# A helical minibinder for cyclin-dependent kinase inhibitor 3

The starting design is a helical protein of 91 residues with no well-defined position on its target, cyclin-dependent kinase inhibitor 3 isoform X2 from the tiger rattlesnake, Crotalus tigris. All structures and binding effects described here are computed rather than measured.

Target sequence: MSLTHQMRSPWGKNRHLFKYPGCRFKNIKRNLQKDIDELKSHGVLDVFVLCTKRELIKYRVPHLVETYQNYGITVHHHPISDGSTPDIARCCVILNELRNCLENKRKITIHCYGGLGRSCLMEACLLLQISDTVTPQQAIDCVRELRGSGAIQTLKQYNFLYDFPETLATYLATESKQPRSVSR

Starting binder sequence: PSEESRKQFEKYLRLYVLVLKGAQSMPPEEREEIEAHAYEEFKEKLDEHNLKDDLKEFLENGDKELIEESREKLGDEDYEEMIEALKELVK

Backbone model:
Amino acid sequence: MSLTHQMRSPWGKNRHLFKYPGCRFKNIKRNLQKDIDELKSHGVLDVFVLCTKRELIKYRVPHLVETYQNYGITVHHHPISDGSTPDIARCCVILNELRNCLENKRKITIHCYGGLGRSCLMEACLLLQISDTVTPQQAIDCVRELRGSGAIQTLKQYNFLYDFPETLATYLATESKQPRSVSR
Amino acid sequence: PSEESRKQFEKYLRLYVLVLKGAQSMPPEEREEIEAHAYEEFKEKLDEHNLKDDLKEFLENGDKELIEESREKLGDEDYEEMIEALKELVK
């Protein structure tokens, strides 16, 4: 199956994986219900929440994860500090979950407050992992074209993306040398 | 410094320049915040990868192509401001 085919998105022929405007800064309970109804009307089955618990409290949606779950939405909660990056192990967990959703043709949105940087960081990492020929600059350019000039915002995020191919390769090589222990 | 560390340094410098160029289009308060964050992150990368000697070499005898590329992106005034800030990292 072509990754380019999956990137065309179930929202239309020229849509990309994260074309749906999933970032919303609605801070009241009633607005959260409307957001959930809108997501379900588009057939979104999986939501990736990159907001920290502190951010969810700040934006007055401390029960956002539970509320999504109560409405039958699968929640992938992976907190990343605003403007920052995940470590490589966490990044791989997020990417595996993203790939699983894509391989099963499930519609995804990333729910974030405070900007596009973290969600677009993960989109760029996914492009780098999925394609053998995409460079970090090409992944950044692609995400900026889709989401706007603010897609990748901090030098920390740029450095993470340019380092990602080597960081991933090193991590995978180290993981394959370590036998899985009985400890988790 | 080795050829490998030099290439790594030049990669991080190009990214730093890219962020500084982007900051030029921002209102003054946002620009200042972005530039401060980028400076600290660049400093962290130099420390993490032990690249201070490569920075010293760049400031003394940097690659002409990289210097010209960076000046073209930032303009002469902003390039010189970047250089003055980077000199503080190698004192």
């Amino acid at each position: 199956m072509s990754l380019t085919h999956q990137m065309r998105s179930p929202w239309g022929k020229n849509r990309h994986l994260f074309k749906y405007p999933g970032c919303r800064f609605k801070n009241i309970k009633r607005n959260l219900q409307k957001d959930i109804d809108e997501l379900k009307s588009h057939g979104v089955l999986d939501v990736f929440v990159l907001c920290t618990k502190r951010e969810l409290i700040k934006y007055r949606v401390p029960h956002l994860v539970e509320t999504y779950q109560n409405y039958g939405i699968t929640v992938h909660h992976h907190p990343i500090s605003d403007g920052s990056t995940p470590d490589i192990a966490r990044c791989c967990v997020i990417l595996n979950e993203l790939r699983n959703c894509l391989e099963n043709k499930r519609k995804i949105t990333i729910h974030c407050y405070g900007g596009l940087g973290r969600s677009c960081l993960m989109e760029a990492c996914l492009l780098l992992q999925i394609s053998d020929t995409v460079t970090p600059q090409q992944a950044i350019d692609c995400v900026r074209e889709l989401r706007g000039s603010g897609a990748i915002q901090t030098l920390k995020q740029y450095n993470f993306l340019y380092d990602f191919p080597e960081t991933l390769a090193t991590y995978l090589a180290t993981e394959s040398k370590q036998p899985r222990s009985v400890s988790r | 410094p080795s050829e490998e560390s030099r290439k790594q340094f030049e990669k991080y410098l190009r990214l730093y320049v890219l962020v500084l160029k982007g900051a030029q289009s921002m209102p003054p308060e946002e620009r200042e915040e972005i530039e401060a964050h980028a400076y600290e992150e660049f400093k962290e990368k130099l420390d993490e990868h032990n690249l201070k000697d490569d920075l010293k070499e760049f400031l003394e005898n940097g690659d002409k192509e990289l210097i010209e590329e960076s000046r073209e992106k930032l303009g002469d005034e902003d390039y010189e401001e970047m250089i003055e800030a980077l000199k503080e990292l190698v004192k």

Each candidate is made from the best design so far, called the template, and replaces it only by ranking higher. Changes are always made to the binder.

## Leu15Pro/Tyr16Val/Glu41Leu

Leu15 and Tyr16 lie in the binder's first helix and Glu41 in its second. None has an identifiable partner in the starting design. The candidate ranks lower and likewise finds no settled position, so there are no contacts to explain the difference.

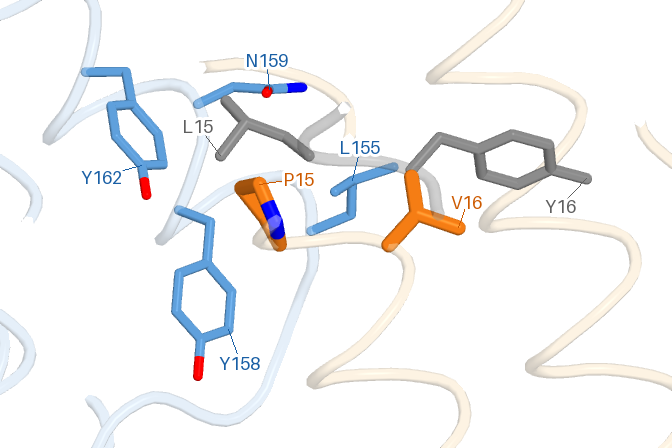
Leu15Pro and Tyr16Val, with old side chains in gray, new ones in orange, and target Leu155, Tyr158, Asn159 and Tyr162 in blue. Only one of the repeated predictions is pictured each time, with dashes for its possible hydrogen bonds; the description keeps to bonds found in a majority of the models.

## Leu15Pro

The same proline now enters the starting design alone. This candidate ranks higher and becomes the template. The binder takes up a defined position, with Pro15 against target Leu155 and Tyr158. Proline offers a compact nonpolar ring and tends to bend a helix, and either property may help seat the binder. Comparison with the previous candidate shows that Tyr16Val and Glu41Leu together more than cancel the gain.

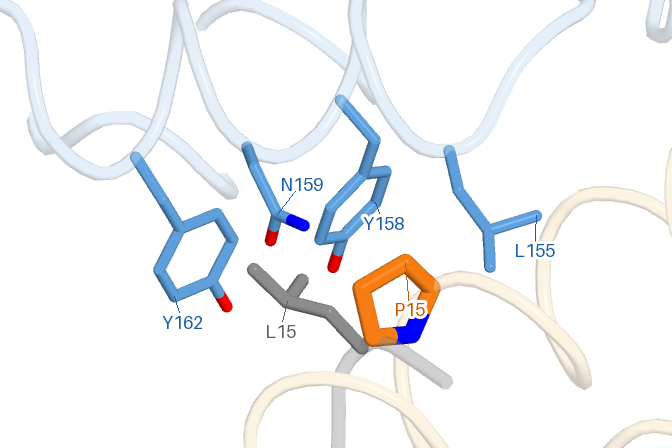
Leu15Pro beside target Leu155, Tyr158, Asn159 and Tyr162.

## Ser25Gly/Met26Trp/Glu30Pro

Ser25, at the end of the first helix, hydrogen-bonds to target Ser149. Met26 in the following loop rests on target Gly150, and Glu30 in the second helix grazes target Arg24. The candidate ranks far lower and has no reliable placement. Glycine removes the serine hydroxyl, while tryptophan and proline may distort the turn between the helices.

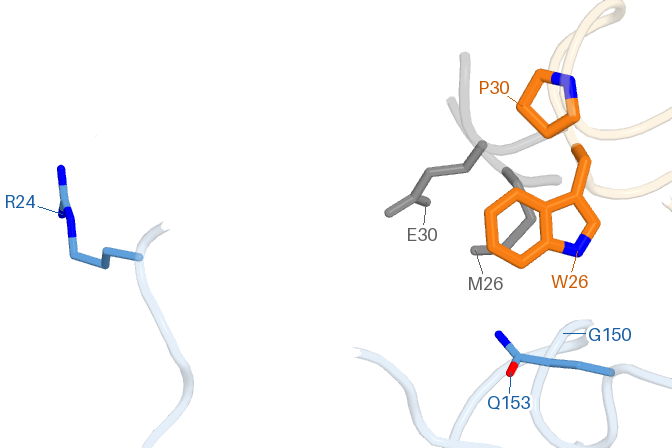
Met26Trp and Glu30Pro with target Arg24, Gly150 and Gln153.

## Gly22Asn/Ser25Ile

Gly22 in the first helix lightly touches target Arg144, Ser149 and Gly150, next to the hydrogen bond made by Ser25. Changing both gives a poorer predicted binder, which sits differently. Asn22 brushes target Arg144 and Tyr158, and Ile25 has no lasting partner.

Binder Lys11, Tyr12 and Glu41 gain contacts with target Tyr162, Asp163 and Lys156, respectively. Meanwhile binder Val19 leaves target Gln153 and Thr154, and binder His37 also leaves Thr154. Added bulk and the lost hydrogen bond may together displace the helix.

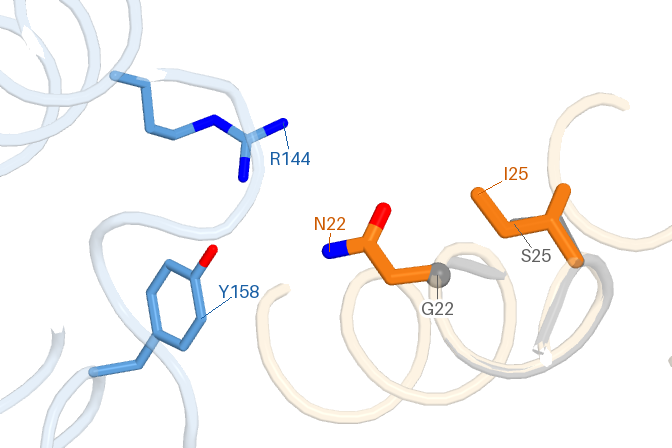
Gly22Asn/Ser25Ile near target Arg144 and Tyr158, with the old binder laid onto the new pose.

## Lys11Ala/Ser25Val

These changes affect two polar links along the first helix: a salt bridge from Lys11 to target Asp163, and the bond from Ser25 to target Ser149. The result is a far poorer predicted binder with no settled position. Neither new side chain can make such links, which probably matters, though the two losses cannot be separated.

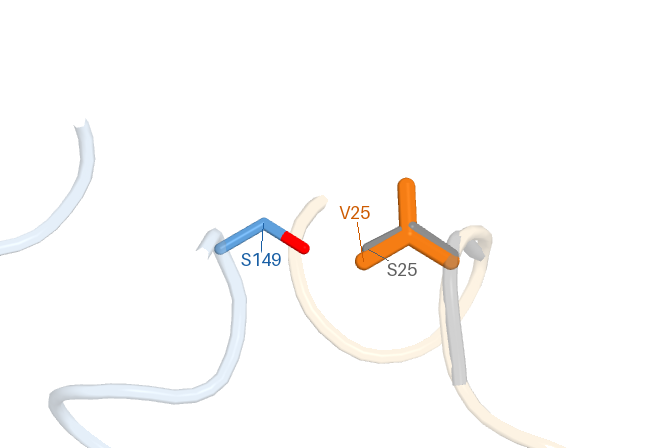
Ser25Val beside target Ser149, with the variant laid onto the earlier design's pose.

## Met26Gln/Glu30Tyr

Met26, which lies against target Gly150, becomes polar, and Glu30, just within reach of target Arg24, becomes aromatic. The candidate ranks higher, and both changes are carried forward. Gln26 has no persistent target contact and Tyr30 only skims the same arginine, so the contacts leave the gain unexplained.

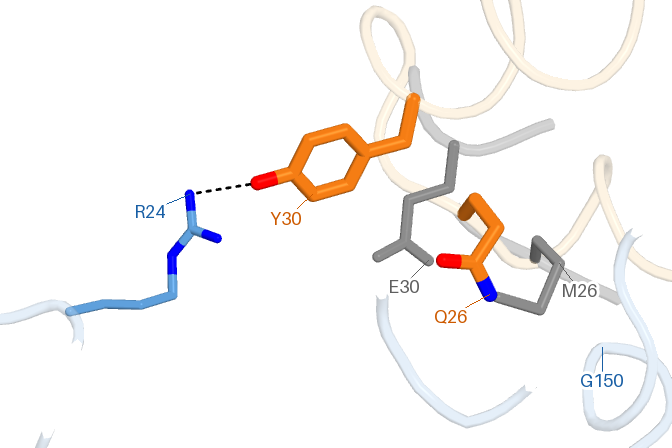
Met26Gln and Glu30Tyr with target Arg24 and Gly150.

## Leu18Lys/Glu41Gln

Leu18 in the first helix leans on target Tyr158. Glu41 lies against target Leu155 and hydrogen-bonds to the backbone of that residue and of target Lys156. This candidate ranks far lower, and its placement becomes uncertain. Lysine brings charge to a nonpolar contact, while neutral glutamine is probably a weaker partner than a carboxylate for backbone NH groups. Either could be responsible.

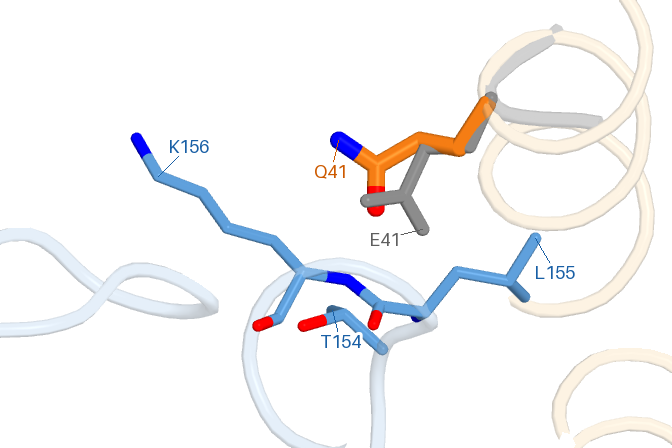
Glu41Gln near target Thr154, Leu155 and Lys156, with the variant laid onto the earlier design's pose.

## Pro15Leu/Phe42Met

Pro15, now resting on target Tyr158, reverts to leucine. Phe42, which meets target Leu155 from the second helix, becomes methionine. The pair makes a far poorer predicted binder that lacks a defined position. The starting design also had Leu15 and no clear placement, suggesting that this template still depends on proline, although losing the aromatic ring may contribute.

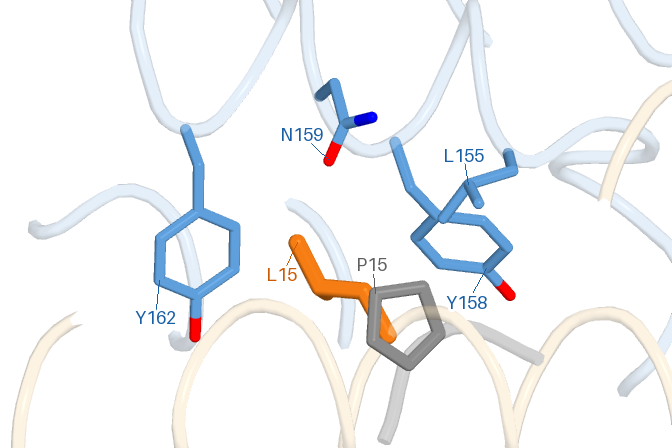
Pro15Leu with target Leu155, Tyr158, Asn159 and Tyr162.

## Tyr30Val

Tyr30, in glancing contact with target Arg24, is changed alone. The candidate ranks lower. Val30 keeps the same marginal contact, so the interface offers no clear reason. One possibility is that a β-branched side chain suits the helix less well.

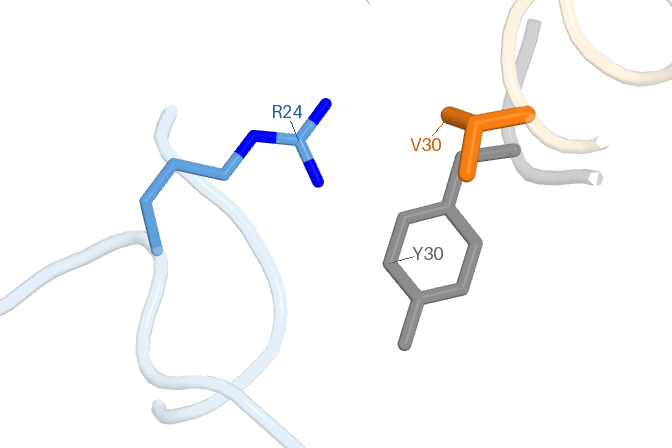
Tyr30Val beside target Arg24.

## Pro15Leu/Tyr30Lys/Lys45Tyr/Asp47Glu

In the template, Pro15 meets target Tyr158 and Tyr30 grazes target Arg24. Lys45 and Asp47, farther along the second helix, have no stable target partners. The candidate is a better predicted binder and becomes the template.

Leu15 spans target Tyr158, Asn159 and Tyr162, and Tyr45 settles against target Leu155. Lys30 brushes target Gln153, while Glu47 remains without a partner. The added aromatic contact may hold the binder where leucine's longer reach is useful. That would explain why Pro15Leu fares differently here, but no candidate isolates the effect.

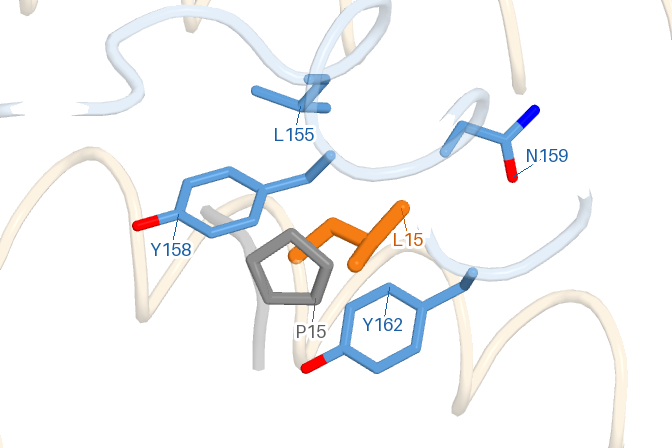
Pro15Leu alongside target Leu155, Tyr158, Asn159 and Tyr162.

## Leu15Asp/Phe42Trp

Leu15 lies across target Tyr158, Asn159 and Tyr162, and Phe42 against target Leu155. With aspartate and tryptophan in their places, the design ranks far lower. Asp15 retains only target Tyr162. Trp42 still meets target Leu155, and binder Tyr12 joins it, but binder Tyr45 loses that contact and Glu41 parts from target Thr154. A short, charged side chain probably suits the aromatic surface poorly, and the larger indole may crowd its neighbours.

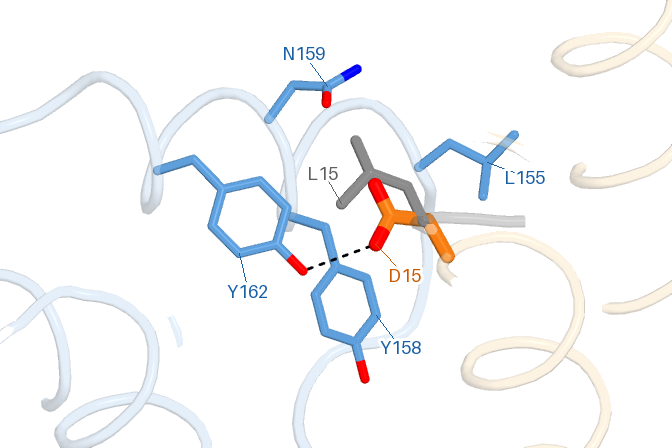
Leu15Asp with target Leu155, Tyr158, Asn159 and Tyr162.

## Tyr16Gly/Glu33Asn/Ile34Leu/Lys-derived Tyr45Gln

Tyr16 and Tyr45 both press on target Leu155. In the second helix, Ile34 rests on target Gln153, while Glu33 has no regular partner. The candidate is a far poorer predicted binder. Gly16 and Gln45 scarcely reach the target leucine, and Leu34 only grazes the glutamine. Thinner packing at both sites is a likely cause, and glycine may also weaken the first helix.

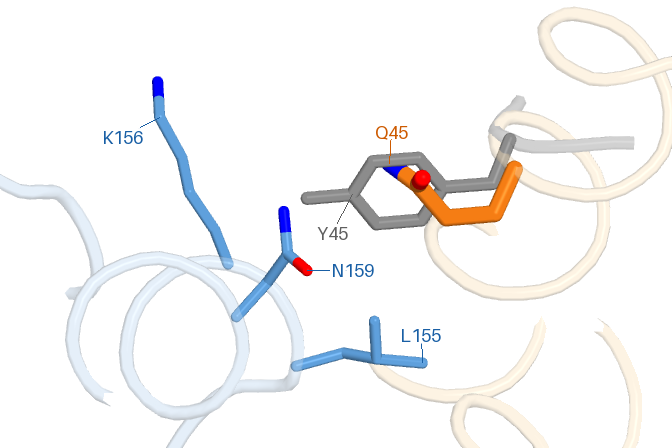
Tyr45Gln near target Leu155, Lys156 and Asn159.

## Ala38Thr/Glu41His

Ala38 lightly touches target Leu155. One helical turn away, Glu41 lies against target Thr154 and Leu155 and bonds to the backbone of target Leu155 and Lys156. The candidate ranks far lower and cannot be placed with confidence. Histidine probably fails to reproduce the carboxylate's hydrogen bonds, and threonine may need more room than is available.

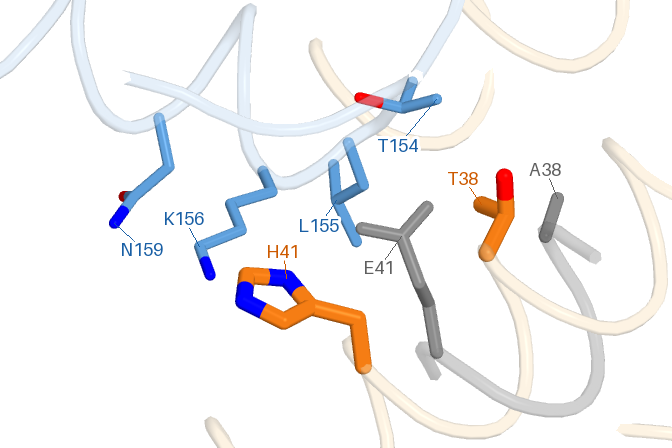
Ala38Thr and Glu41His with target Thr154, Leu155, Lys156 and Asn159.

## Tyr16His/Phe42Ala

Tyr16 and Phe42 contact target Leu155 from different helices. Making both smaller gives a poorer predicted binder. Neither new residue keeps a steady hold on the target. Binder Val19 also loses target Leu155, and Glu41 loses target Thr154. Binder Tyr12 and Leu15 gain contact with that leucine, but apparently do not make up for the missing rings.

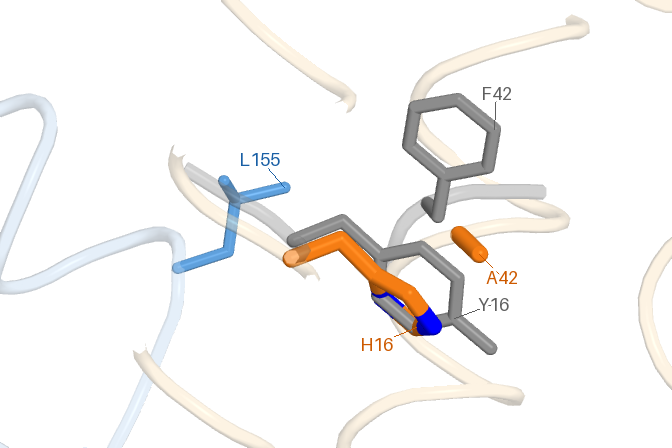
Tyr16His and Phe42Ala around target Leu155.

## Gly22Asn/Glu41Gln/Phe42Gln

Gly22 skims target Ser149 and Gly150, Glu41 bonds to the target backbone, and Phe42 sits against target Leu155. Changed together, they yield a candidate that ranks far lower and has no dependable position. Gly22Asn and Glu41Gln have each appeared in a lower-ranking candidate before, and a polar Gln42 beside the target leucine may add to the cost.

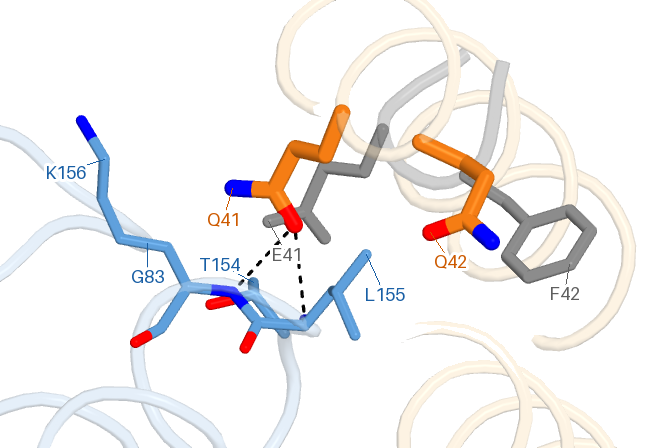
Glu41Gln and Phe42Gln with target Gly83, Thr154, Leu155 and Lys156.

## Ser25Lys/Ile34Arg/Glu41Ala

Ser25 bonds to target Ser149, Ile34 rests on target Gln153, and Glu41 engages the target from Thr154 to Lys156. The result is a far poorer predicted binder, without a clear placement. Alanine cannot make the glutamate's side-chain hydrogen bonds, and the two long, positive side chains may fit badly against the target loop.

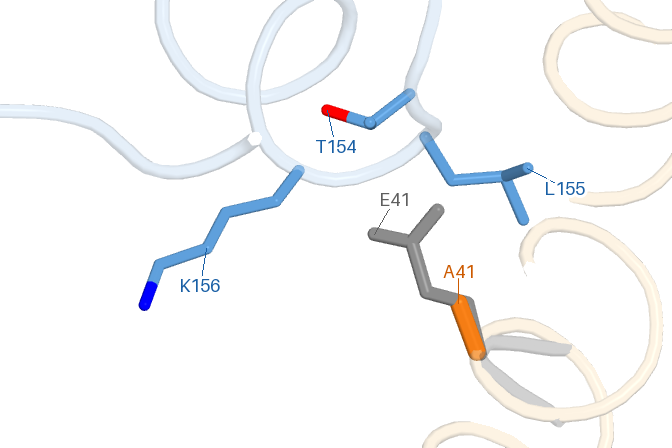
Glu41Ala near target Thr154, Leu155 and Lys156, with the variant laid onto the earlier design's pose.

## Phe42Met/Asp54Gly/Glu81Lys

Phe42 contacts target Leu155, whereas Asp54 in the third helix and Glu81 in the fifth have no lasting target contact. The candidate ranks higher and becomes the template.

Met42 only brushes target Leu155, and Gly54 and Lys81 remain without partners. Elsewhere, binder Leu15 gains target Leu155, Leu18 gains target Tyr162, and Lys30 hydrogen-bonds to the backbone of target Gly115. With Tyr45 now present, flexible methionine may let the helices settle more favorably, though the other two changes could share the credit.

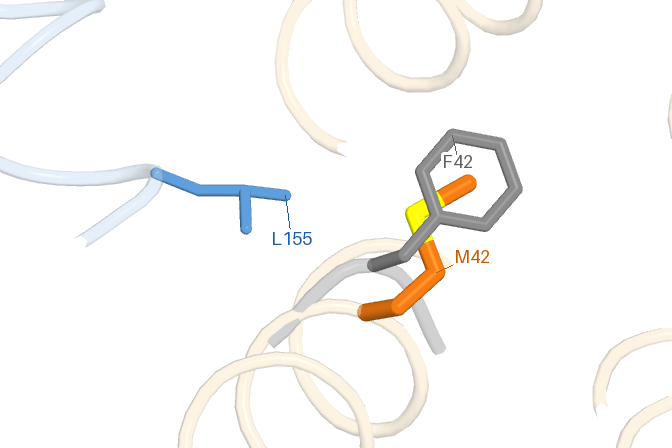
Phe42Met beside target Leu155.

## The resulting design

This last candidate is the best overall and ranks far higher than the start. It carries Met26Gln/Glu30Lys/Phe42Met/Lys45Tyr/Asp47Glu/Asp54Gly/Glu81Lys, with the original leucine restored at position 15. Its interface, formed by the first two helices, is predicted with confidence.

Final binder sequence: PSEESRKQFEKYLRLYVLVLKGAQSQPPEKREEIEAHAYEEMKEYLEEHNLKDGLKEFLENGDKELIEESREKLGDEDYEKMIEALKELVK

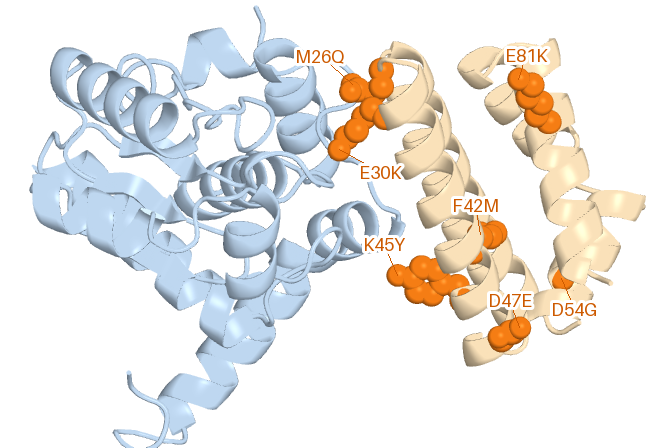
The whole final complex, with the target in pale blue, the binder in pale orange, and side chains that differ from the start as orange spheres.

## What this target wants from a binder

The predictions favor nonpolar cover for target Leu155, Tyr158 and Tyr162. Binder Leu15, Leu18 and Val19 supply aliphatic surface, while Tyr16 and Tyr45 set aromatic rings against the target leucine. Positions 15 and 42 depend on context: proline at 15 helps the starting design, whereas Leu15 and Met42 appear in improved designs only alongside Tyr45 and other changes.

Around this patch, the favored polar residues are glutamate at 41, bonding to the backbone of target Leu155 and Lys156, and serine at 25, bonding to target Ser149. Every candidate that replaces either ranks lower, although neither is changed alone. Binder Lys11 and Lys30 add hydrogen bonds to target Asn159 and Gly115, respectively. Binder Ile34 covers target Gln153, and His37 covers target Leu116 and Thr154. Binder Glu33 also meets Leu116, but lies near the like charge of target Asp82.

The predictions argue against charge at binder positions 15 and 18, against smaller side chains at 16 and 45, and against added bulk at Gly22. Because these cautions come from combined changes, they are safest read as a pattern: keep the nonpolar patch covered and preserve the hydrogen bonds at its edges.